Editing an antibody against a DUF6894 protein

An isoleucine sits in a loop crowded with acidic residues, offering a hydrophobic handhold amid negative charge. It belongs to our target, a DUF6894 domain-containing protein from Sphingomonadaceae, and our binder is an antibody Fv. All structures and binding effects here are predicted rather than measured.

The target: MTRYHLNLFNDTDILDEEGQDFPNIAAAVAEAVRSARDIIAEHVLTGRTIHLQHRMEVTDPEGRLLSTVRFGDVVRFEQ

The starting antibody: VH: EVQLVESGGGLVQPGGSLRLSCSASGFISLFSIMHWVRQVPGKGLVWISFTHGILGITAYADSVRGRFIISRDNAKNTLYLEMNNLRGEDTAVYYCARQEDGDSDWGQGTLVTVSS VL: DIQLTQSPDSLAVSLGERATINCKSSQSLQSIYSPKDRLNWYQQRPGQPPRLLIHWASNRASGVPDRFSGSGFGTDFTLTITSLQAEDVAIYYCQQYRNSRYTFGQGTKLEIK

In silico complex, binder last:
């Protein structure tokens, strides 16, 4: 288990100061993707704006950026 | 319309514990970010803690970290603040608050007095 | 933490006159991805919880009279109350939400002269 911080950068920066334990970085990124999709789904259900430029950032305990999950990258829209 | 009602305040001795509740009614997303903010009588507003219902993350002001625990019960639409090892400087009115989508909702507050 | 400093700490203004309250942030309340200023203004009357007046630095909240307006940019913000009325006697706070570790200004007490 390794500690990762899953931070949300929407209109307000929401920092995961304590962090969460995952087996590896792939598991942490999968959780960030799931969280982004849950936020989007909740906004769909309530008729609120979906902000494709919002993102989650996965960092190590020292704050080093390991991965970025953009909301626009976890859903697809057809033009 | 959102309504927030705090409860559980009262008089407690230094070193004691207390649990505050905040009941929410009206339309509140199970995934809302919720805060506790306190105000010493005659003083300004001080942020204490938040929890995010979707992300499952929490944070605390340094003055309460390790002593206070924020939690929520989504089925009861209720926010909690467990306060341990209380000190005189924790005497304040405690508000629960929601700030989302350009709106801000506050409860009426509950007074906590820490005194010998 | 982002520090907010209000000025003045208190002021007295005659009915019908203009009140101006300033708030200065220790760092910009904009992000590199969004130029919106993450600042709220609250009114707190005695014995009541805070009431949101202004969000995003300049947008009046629902039900707030036109005599309240907010302005400013980056680190310097102003709340202006025109045509002051007796019910405007309160303490006013600025609050940042650049991040979720909210901070508030120390408050400005507004009284009738």
């Amino acid at each position: 288990m390794t500690r990762y911080h899953l931070n949300l950068f929407n209109d307000t920066d929401i920092l995961d100061e304590e962090g969460q334990d995952f087996p590896n970085i792939a598991a942490a990124v999968a959780e960030a993707v799931r969280s982004a999709r849950d936020i989007i789904a909740e906004h769909v259900l309530t008729g609120r704006t979906i902000h494709l430029q919002h993102r989650m950032e996965v960092t190590d305990p020292e704050g080093r950026l390991l991965s970025t999950v953009r909301f626009g990258d976890v859903v697809r829209f057809e033009q | 319309e959102v309504q927030l009602v705090e409860s559980g305040g009262g008089l407690v001795q230094p070193g004691g514990s207390l649990r505050l509740s905040c009941s929410a009614s009206g339309f509140i997303s199970l995934f809302s970010i919720m805060h506790w903010v306190r105000q010493v009588p005659g003083k300004g507003l001080v942020w204490i803690s938040f929890t995010h219902g979707i992300l499952g993350i929490t944070a605390y002001a340094d003055s309460v970290r390790g002593r206070f625990i924020i939690s929520r019960d989504n089925a009861k639409n209720t926010l909690y603040l467990e306060m341990n090892n209380l000190r005189g400087e924790d005497t304040a009115v405690y508000y629960c608050a929601r700030q989302e989508d350009g709106d801000s909702d506050w409860g009426q507050g509950t007074l906590v007095t820490v005194s010998s | 933490d982002i520090q907010l400093t209000q000025s003045p700490d208190s002021l007295a203004v005659s009915l019908g006159e203009r009140a101006t309250i300033n708030c200065k942030s220790s760092q910009s309340l904009q992000s590199i991805y969004s130029p919106k200023d993450r600042l709220n203004w609250y009114q707190q009357r005695p014995g009541q919880p805070p009431r949101l007046l202004i969000h995003w630095a300049s947008n009046r909240a629902s039900g707030v009279p036109d005599r309240f307006s907010g302005s400013g940019f980056g680190t310097d913000f102003t709340l202006t109350i025109t045509s002051l009325q007796a019910e405007d006697v309160a303490i006013y706070y600025c609050q940042q939400y650049r991040n979720s570790r909210y901070t508030f200004g120390q408050g400005t007490k507004l009284e009738i002269k």

Numbering is sequential along each chain. Antibody residues carry VH or VL; all others are the target's. Initially, VH Ile33, VH Phe50 and VH His52 gather around that isoleucine, Ile14. VH Ile54 lies against helix residues Asp38 and Ile39, VH Leu55 meets strand residues Leu8 and Met56, and the VL loops follow the acidic stretch.

1. Where does the variant with VH p.Ile33Leu and VH p.Ile54Leu land relative to the starting design? On par, by prediction, so neither edit is kept. The leucines preserve the contacts with Ile14, Asp38 and Ile39, and VH Leu54 adds Glu42. These similar side chains apparently do much the same job.

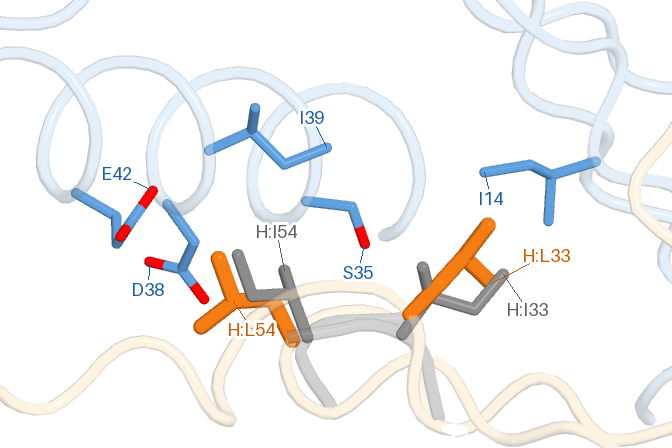
VH p.Ile33Leu and VH p.Ile54Leu, with old side chains gray, new ones orange, and target residues, including Ile14, Asp38 and Ile39, blue. Dashes in these pictures mark polar contacts in a single prediction; some don't hold up in repeat predictions, and the text doesn't count them.

2. Do VH p.Phe50Ile and VL p.Tyr33Phe strengthen binding? No, predicted binding gets weaker. VL Phe33 keeps the tyrosine's contact with Arg55 and adds Gln53, but VH Ile50 no longer reaches Ile14. Losing the ring beside that hydrophobic residue is a plausible cause, though the edits are not tested separately.

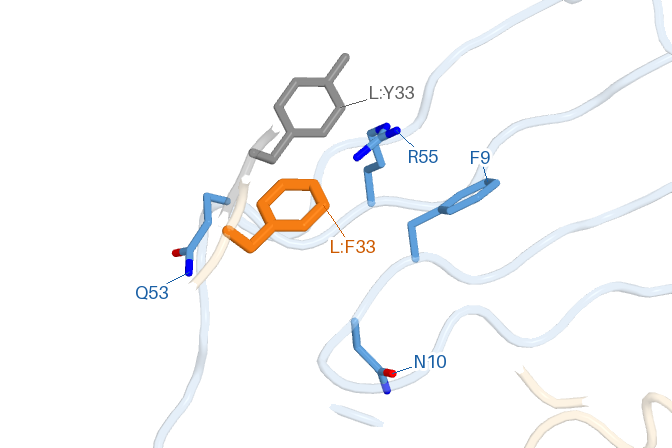
VL p.Tyr33Phe, shown with Phe9, Gln53 and Arg55.

3. Following VH p.Ile54Ala and VL p.Arg98Leu, how does the antibody compare with the best design so far? It is predicted to bind worse. The small alanine retains Ile39 but loses Asp38, while the leucine gives up the arginine's salt bridge and backbone hydrogen bond to Asp13. Either loss could matter.

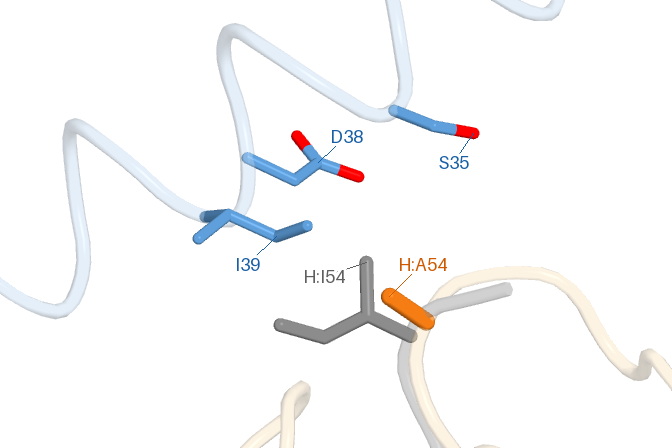
VH p.Ile54Ala, shown with Ser35, Asp38 and Ile39.

4. Would you say VH p.Ile54Leu and VL p.Ser100Asp make a better or a worse binder? A worse one, as modelled. The leucine keeps its helix contacts and was tolerated in step 1, so suspicion falls on the aspartate. It gains a hydrogen bond to the Leu15 backbone, but stops touching Ile14 and brings negative charge to an acidic loop.

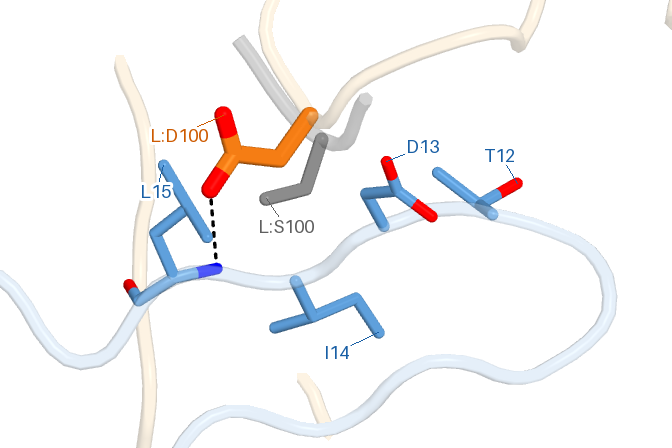
VL p.Ser100Asp, shown with Asp13, Ile14 and Leu15.

5. Can you tell whether VH p.Ile28Asn and VH p.His52Phe improve or worsen binding? They greatly improve predicted binding, and both are carried forward. VH Asn28 only grazes Glu42, whereas VH Phe52 adds Leu8 to the histidine's contact with Ile14. The antibody shifts, bringing VH Phe31 onto Asp38 and Ile39 and releasing VL Arg98 from Asp13. A nonpolar ring probably suits this hydrophobic patch better, although the gain belongs to the pair.

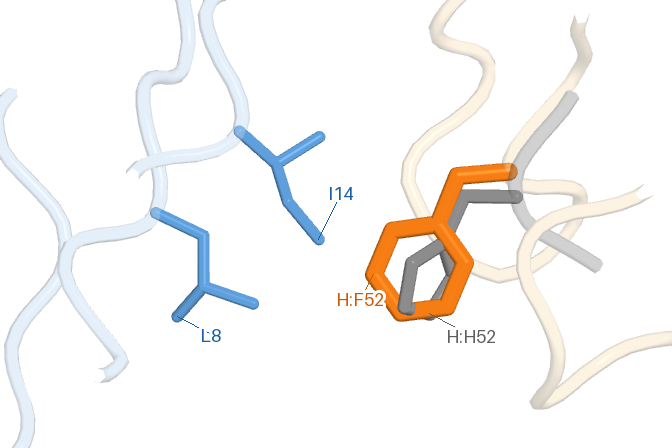
VH p.His52Phe, shown with Leu8 and Ile14.

6. Where do VH p.Ile54Val and VH p.Leu55Met place the antibody relative to the best design so far? Above it in predicted binding, so both stay. The valine still covers Asp38 and Ile39, while its backbone hydrogen bond moves from Ser35 to Arg34. The methionine keeps Leu8 and Met56 and adds Leu6 and Ile39, suggesting that a longer, flexible chain better fills the space between strands and helix.

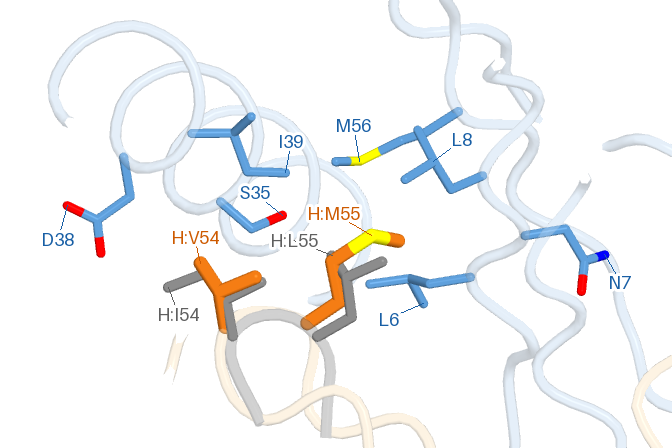
VH p.Ile54Val and VH p.Leu55Met, shown with Leu6, Leu8, Ile39 and Met56.

7. Do VH p.Ile57Met and VL p.Trp56Asn strengthen binding? No, it is computed to weaken. The methionine touches Ile14 and Asp16 as before, but the asparagine loses the tryptophan's hold on Asp11 and Thr12. That missing surface may be responsible, along with a lost salt bridge between VH Glu100 and Arg48.

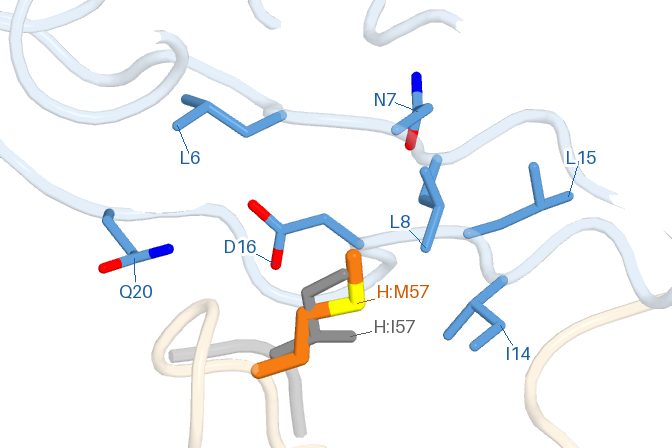
VH p.Ile57Met, shown with Ile14 and Asp16.

8. After VH p.Val54His and VL p.Leu39Phe, how does the antibody compare? It is expected to bind worse than the best design so far. VL position 39 makes no lasting target contact with either side chain. The histidine adds Ser35 but loses the backbone hydrogen bond to Arg34, perhaps because its ring fits awkwardly against the helix.

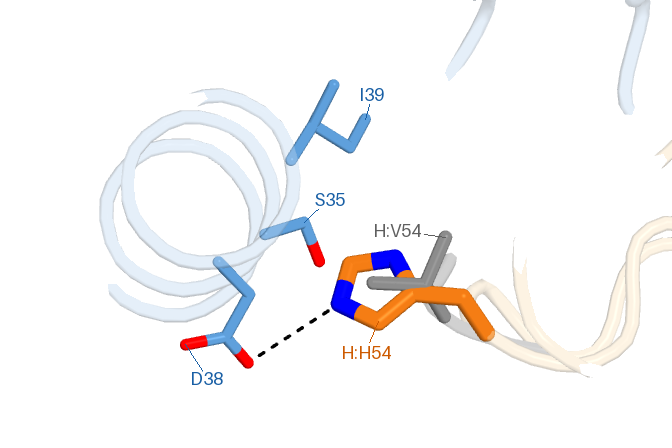
VH p.Val54His, shown with Ser35, Asp38 and Ile39.

9. Would you judge that VH p.Met55Gln and VH p.Gly56Ile give a better or a worse binder? A far worse one, by prediction. The glutamine hydrogen-bonds to Ser35 but abandons Leu6, Leu8 and Ile39, probably a poor trade. The isoleucine, like the glycine, merely brushes Gln20, though it may restrict the loop's backbone.

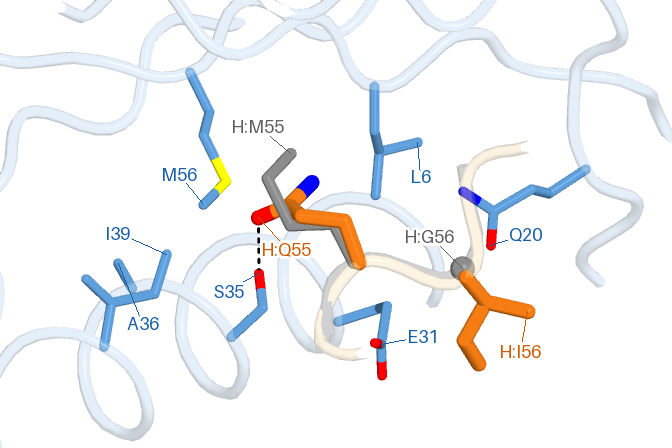
VH p.Met55Gln and VH p.Gly56Ile, shown with Leu6, Gln20, Ser35 and Ile39.

10. Do VH p.Ile57Asp and VL p.Arg101Glu improve or worsen binding? They sharply worsen it in the model. The aspartate puts a negative charge near Asp16, and the glutamate removes the arginine's salt bridge to Glu17. The antibody also shifts and loses some helix contacts. Repulsion from the acidic loop is the natural inference.

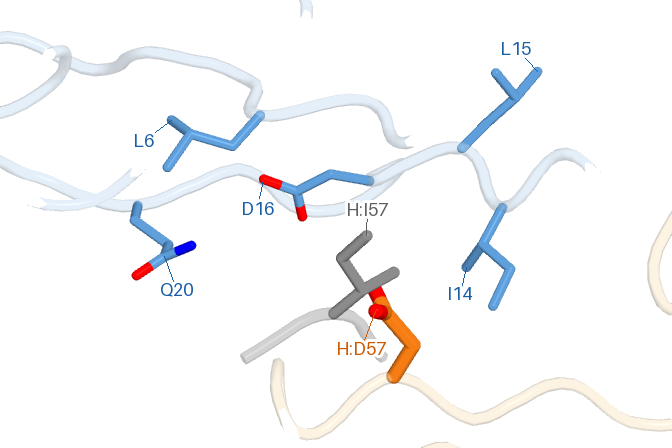
VH p.Ile57Asp, shown with Ile14 and Asp16.

11. Where does the variant with VH p.Met55Asn and VL p.Tyr33Ile land? Its predicted binding falls far below the best design so far. The asparagine keeps the backbone hydrogen bond to Gln20 but none of the methionine's hydrophobic contacts, while VL Ile33 retains Phe9 and loses Arg55. As in step 9, an amide seems ill suited to the hydrophobic patch.

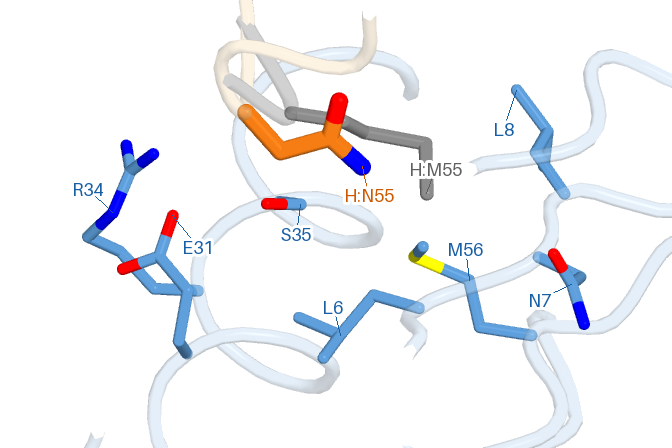
VH p.Met55Asn, shown with Leu6, Leu8 and Met56.

12. Do VH p.Gly56Gln and VH p.Ala59Tyr strengthen binding? No, modelled binding gets much weaker. Where alanine had no lasting contact, the tyrosine lies along Asp16 to Glu18 and hydrogen-bonds to the loop's backbone. The glutamine only skims Glu31 and Arg34. These contacts do not explain the loss; possibly the antibody needs glycine's backbone freedom.

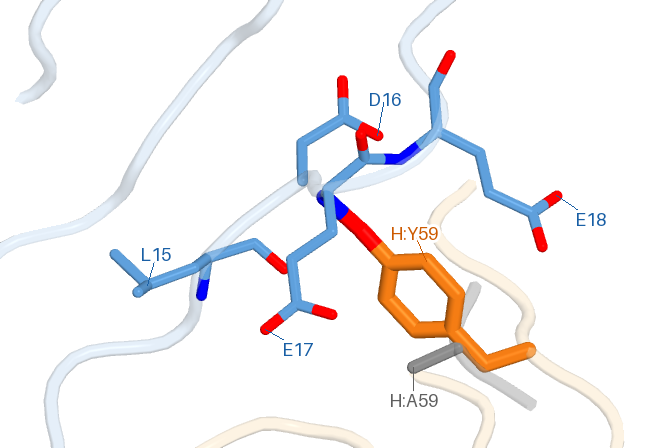
VH p.Ala59Tyr, shown with Leu15, Asp16, Glu17 and Glu18.

13. Following VH p.Met55Tyr and VH p.Thr58His, how does the antibody compare with the best design so far? It is predicted to bind comparably, and neither edit is kept. The tyrosine retains Leu6 and trades Leu8, Ile39 and Met56 for Asp16, Gln20, Phe22 and Glu31, while the histidine settles against Glu18. The new contacts may offset those lost.

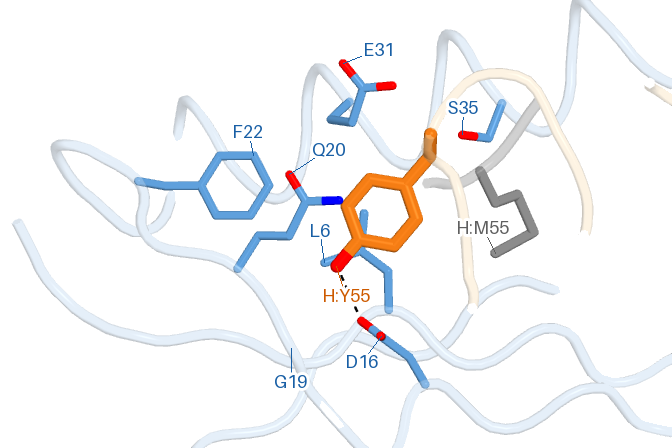
VH p.Met55Tyr, shown with Leu6, Asp16, Gln20 and Phe22.

14. Would you expect a better or a worse binder from VH p.Phe31Arg and VL p.Ser100Tyr? A much worse one, as computed. The arginine forms a salt bridge with Asp38 but loses Ile39. The tyrosine gains loop contacts, including Ile14, while VH Phe52 leaves Ile14 and VH Met55 leaves Leu6. New polar bonds apparently cannot repay the disturbed hydrophobic packing.

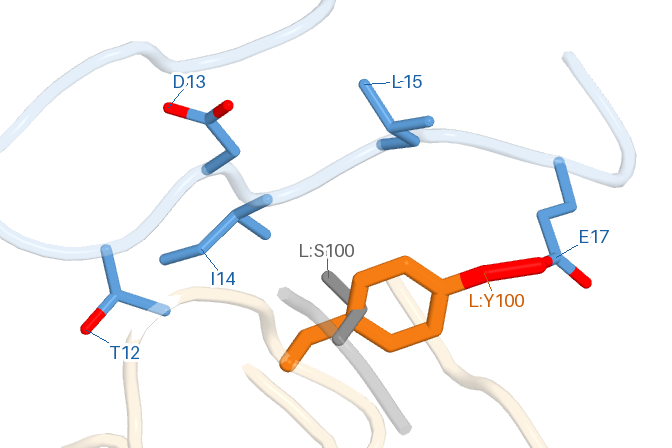
VL p.Ser100Tyr, shown with Asp13, Ile14 and Glu17, with the old antibody laid onto the new pose.

15. Can you tell whether VH p.Phe31His and VH p.Gly56Leu improve or worsen binding? They worsen predicted binding. The histidine hydrogen-bonds to Asp38 but, like the arginine before it, loses Ile39. The leucine makes only glancing contact with Gln20 and Glu31. Losing either the nonpolar ring or the glycine could account for this.

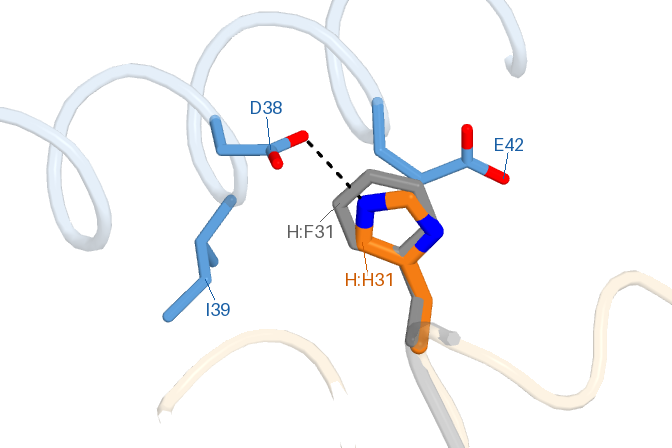
VH p.Phe31His, shown with Asp38, Ile39 and Glu42.

16. Where do VH p.Val54His and VH p.Met55Leu leave the antibody relative to the best design so far? Far below it, by prediction. The histidine again loses the backbone bond to Arg34, and the leucine keeps Met56 but gives up Leu6, Leu8 and Ile39. The drop exceeds that of step 8, which suggests that methionine's reach matters.

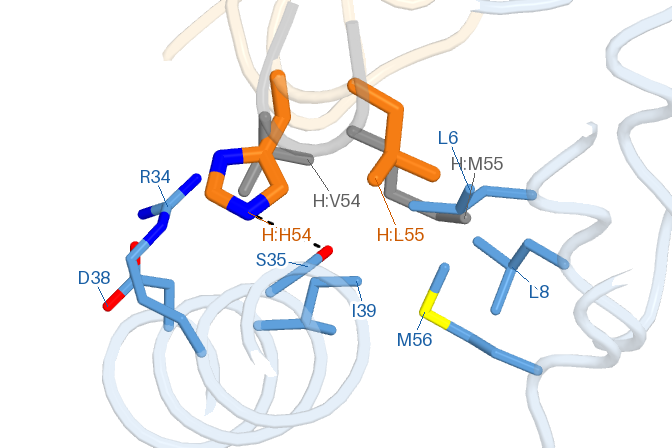
VH p.Val54His and VH p.Met55Leu, shown with Leu6, Leu8, Arg34 and Ile39.

The best design overall comes from step 6. It carries VH p.Ile28Asn, VH p.His52Phe, VH p.Ile54Val and VH p.Leu55Met, and is predicted to bind far better than the start, with a confidently modelled interface.

Its sequence: VH: EVQLVESGGGLVQPGGSLRLSCSASGFNSLFSIMHWVRQVPGKGLVWISFTFGVMGITAYADSVRGRFIISRDNAKNTLYLEMNNLRGEDTAVYYCARQEDGDSDWGQGTLVTVSS VL: DIQLTQSPDSLAVSLGERATINCKSSQSLQSIYSPKDRLNWYQQRPGQPPRLLIHWASNRASGVPDRFSGSGFGTDFTLTITSLQAEDVAIYYCQQYRNSRYTFGQGTKLEIK

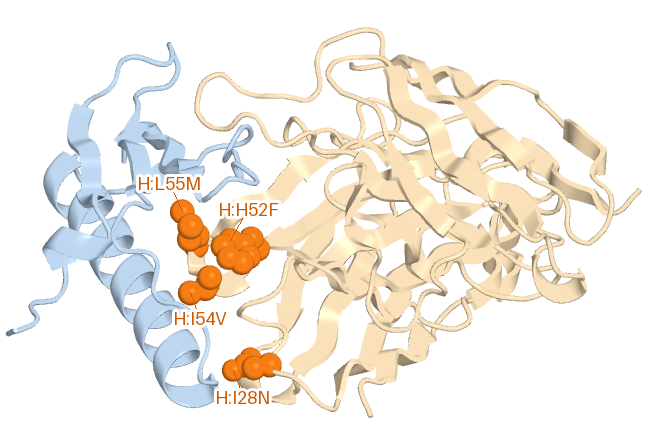
The final complex, with the target pale blue, the antibody pale orange, and side chains that differ from the start as orange spheres.

What, then, does this target want? Since every edit comes paired, the lessons for single positions are inferences. The predictions favor hydrophobic cover over Leu6, Leu8, Ile14, Ile39 and Met56: phenylalanines at VH 31, 50 and 52, a branched aliphatic residue at VH 54, and a long nonpolar chain at VH 55, where methionine serves well and tyrosine may be an alternative. They also favor keeping glycine at VH 56, since every pair that replaces it fares worse.

Along the acidic loop, they favor the broad ring of VL Trp56 against Asp11 and Thr12, and complementary charge, with VL Arg38 facing Asp13 and VL Arg101 facing Glu17. They argue against acidic residues at VH 57, VL 100 and VL 101, amides at VH 55, histidine at VH 54, and hydrogen bonds or salt bridges bought at the expense of hydrophobic packing.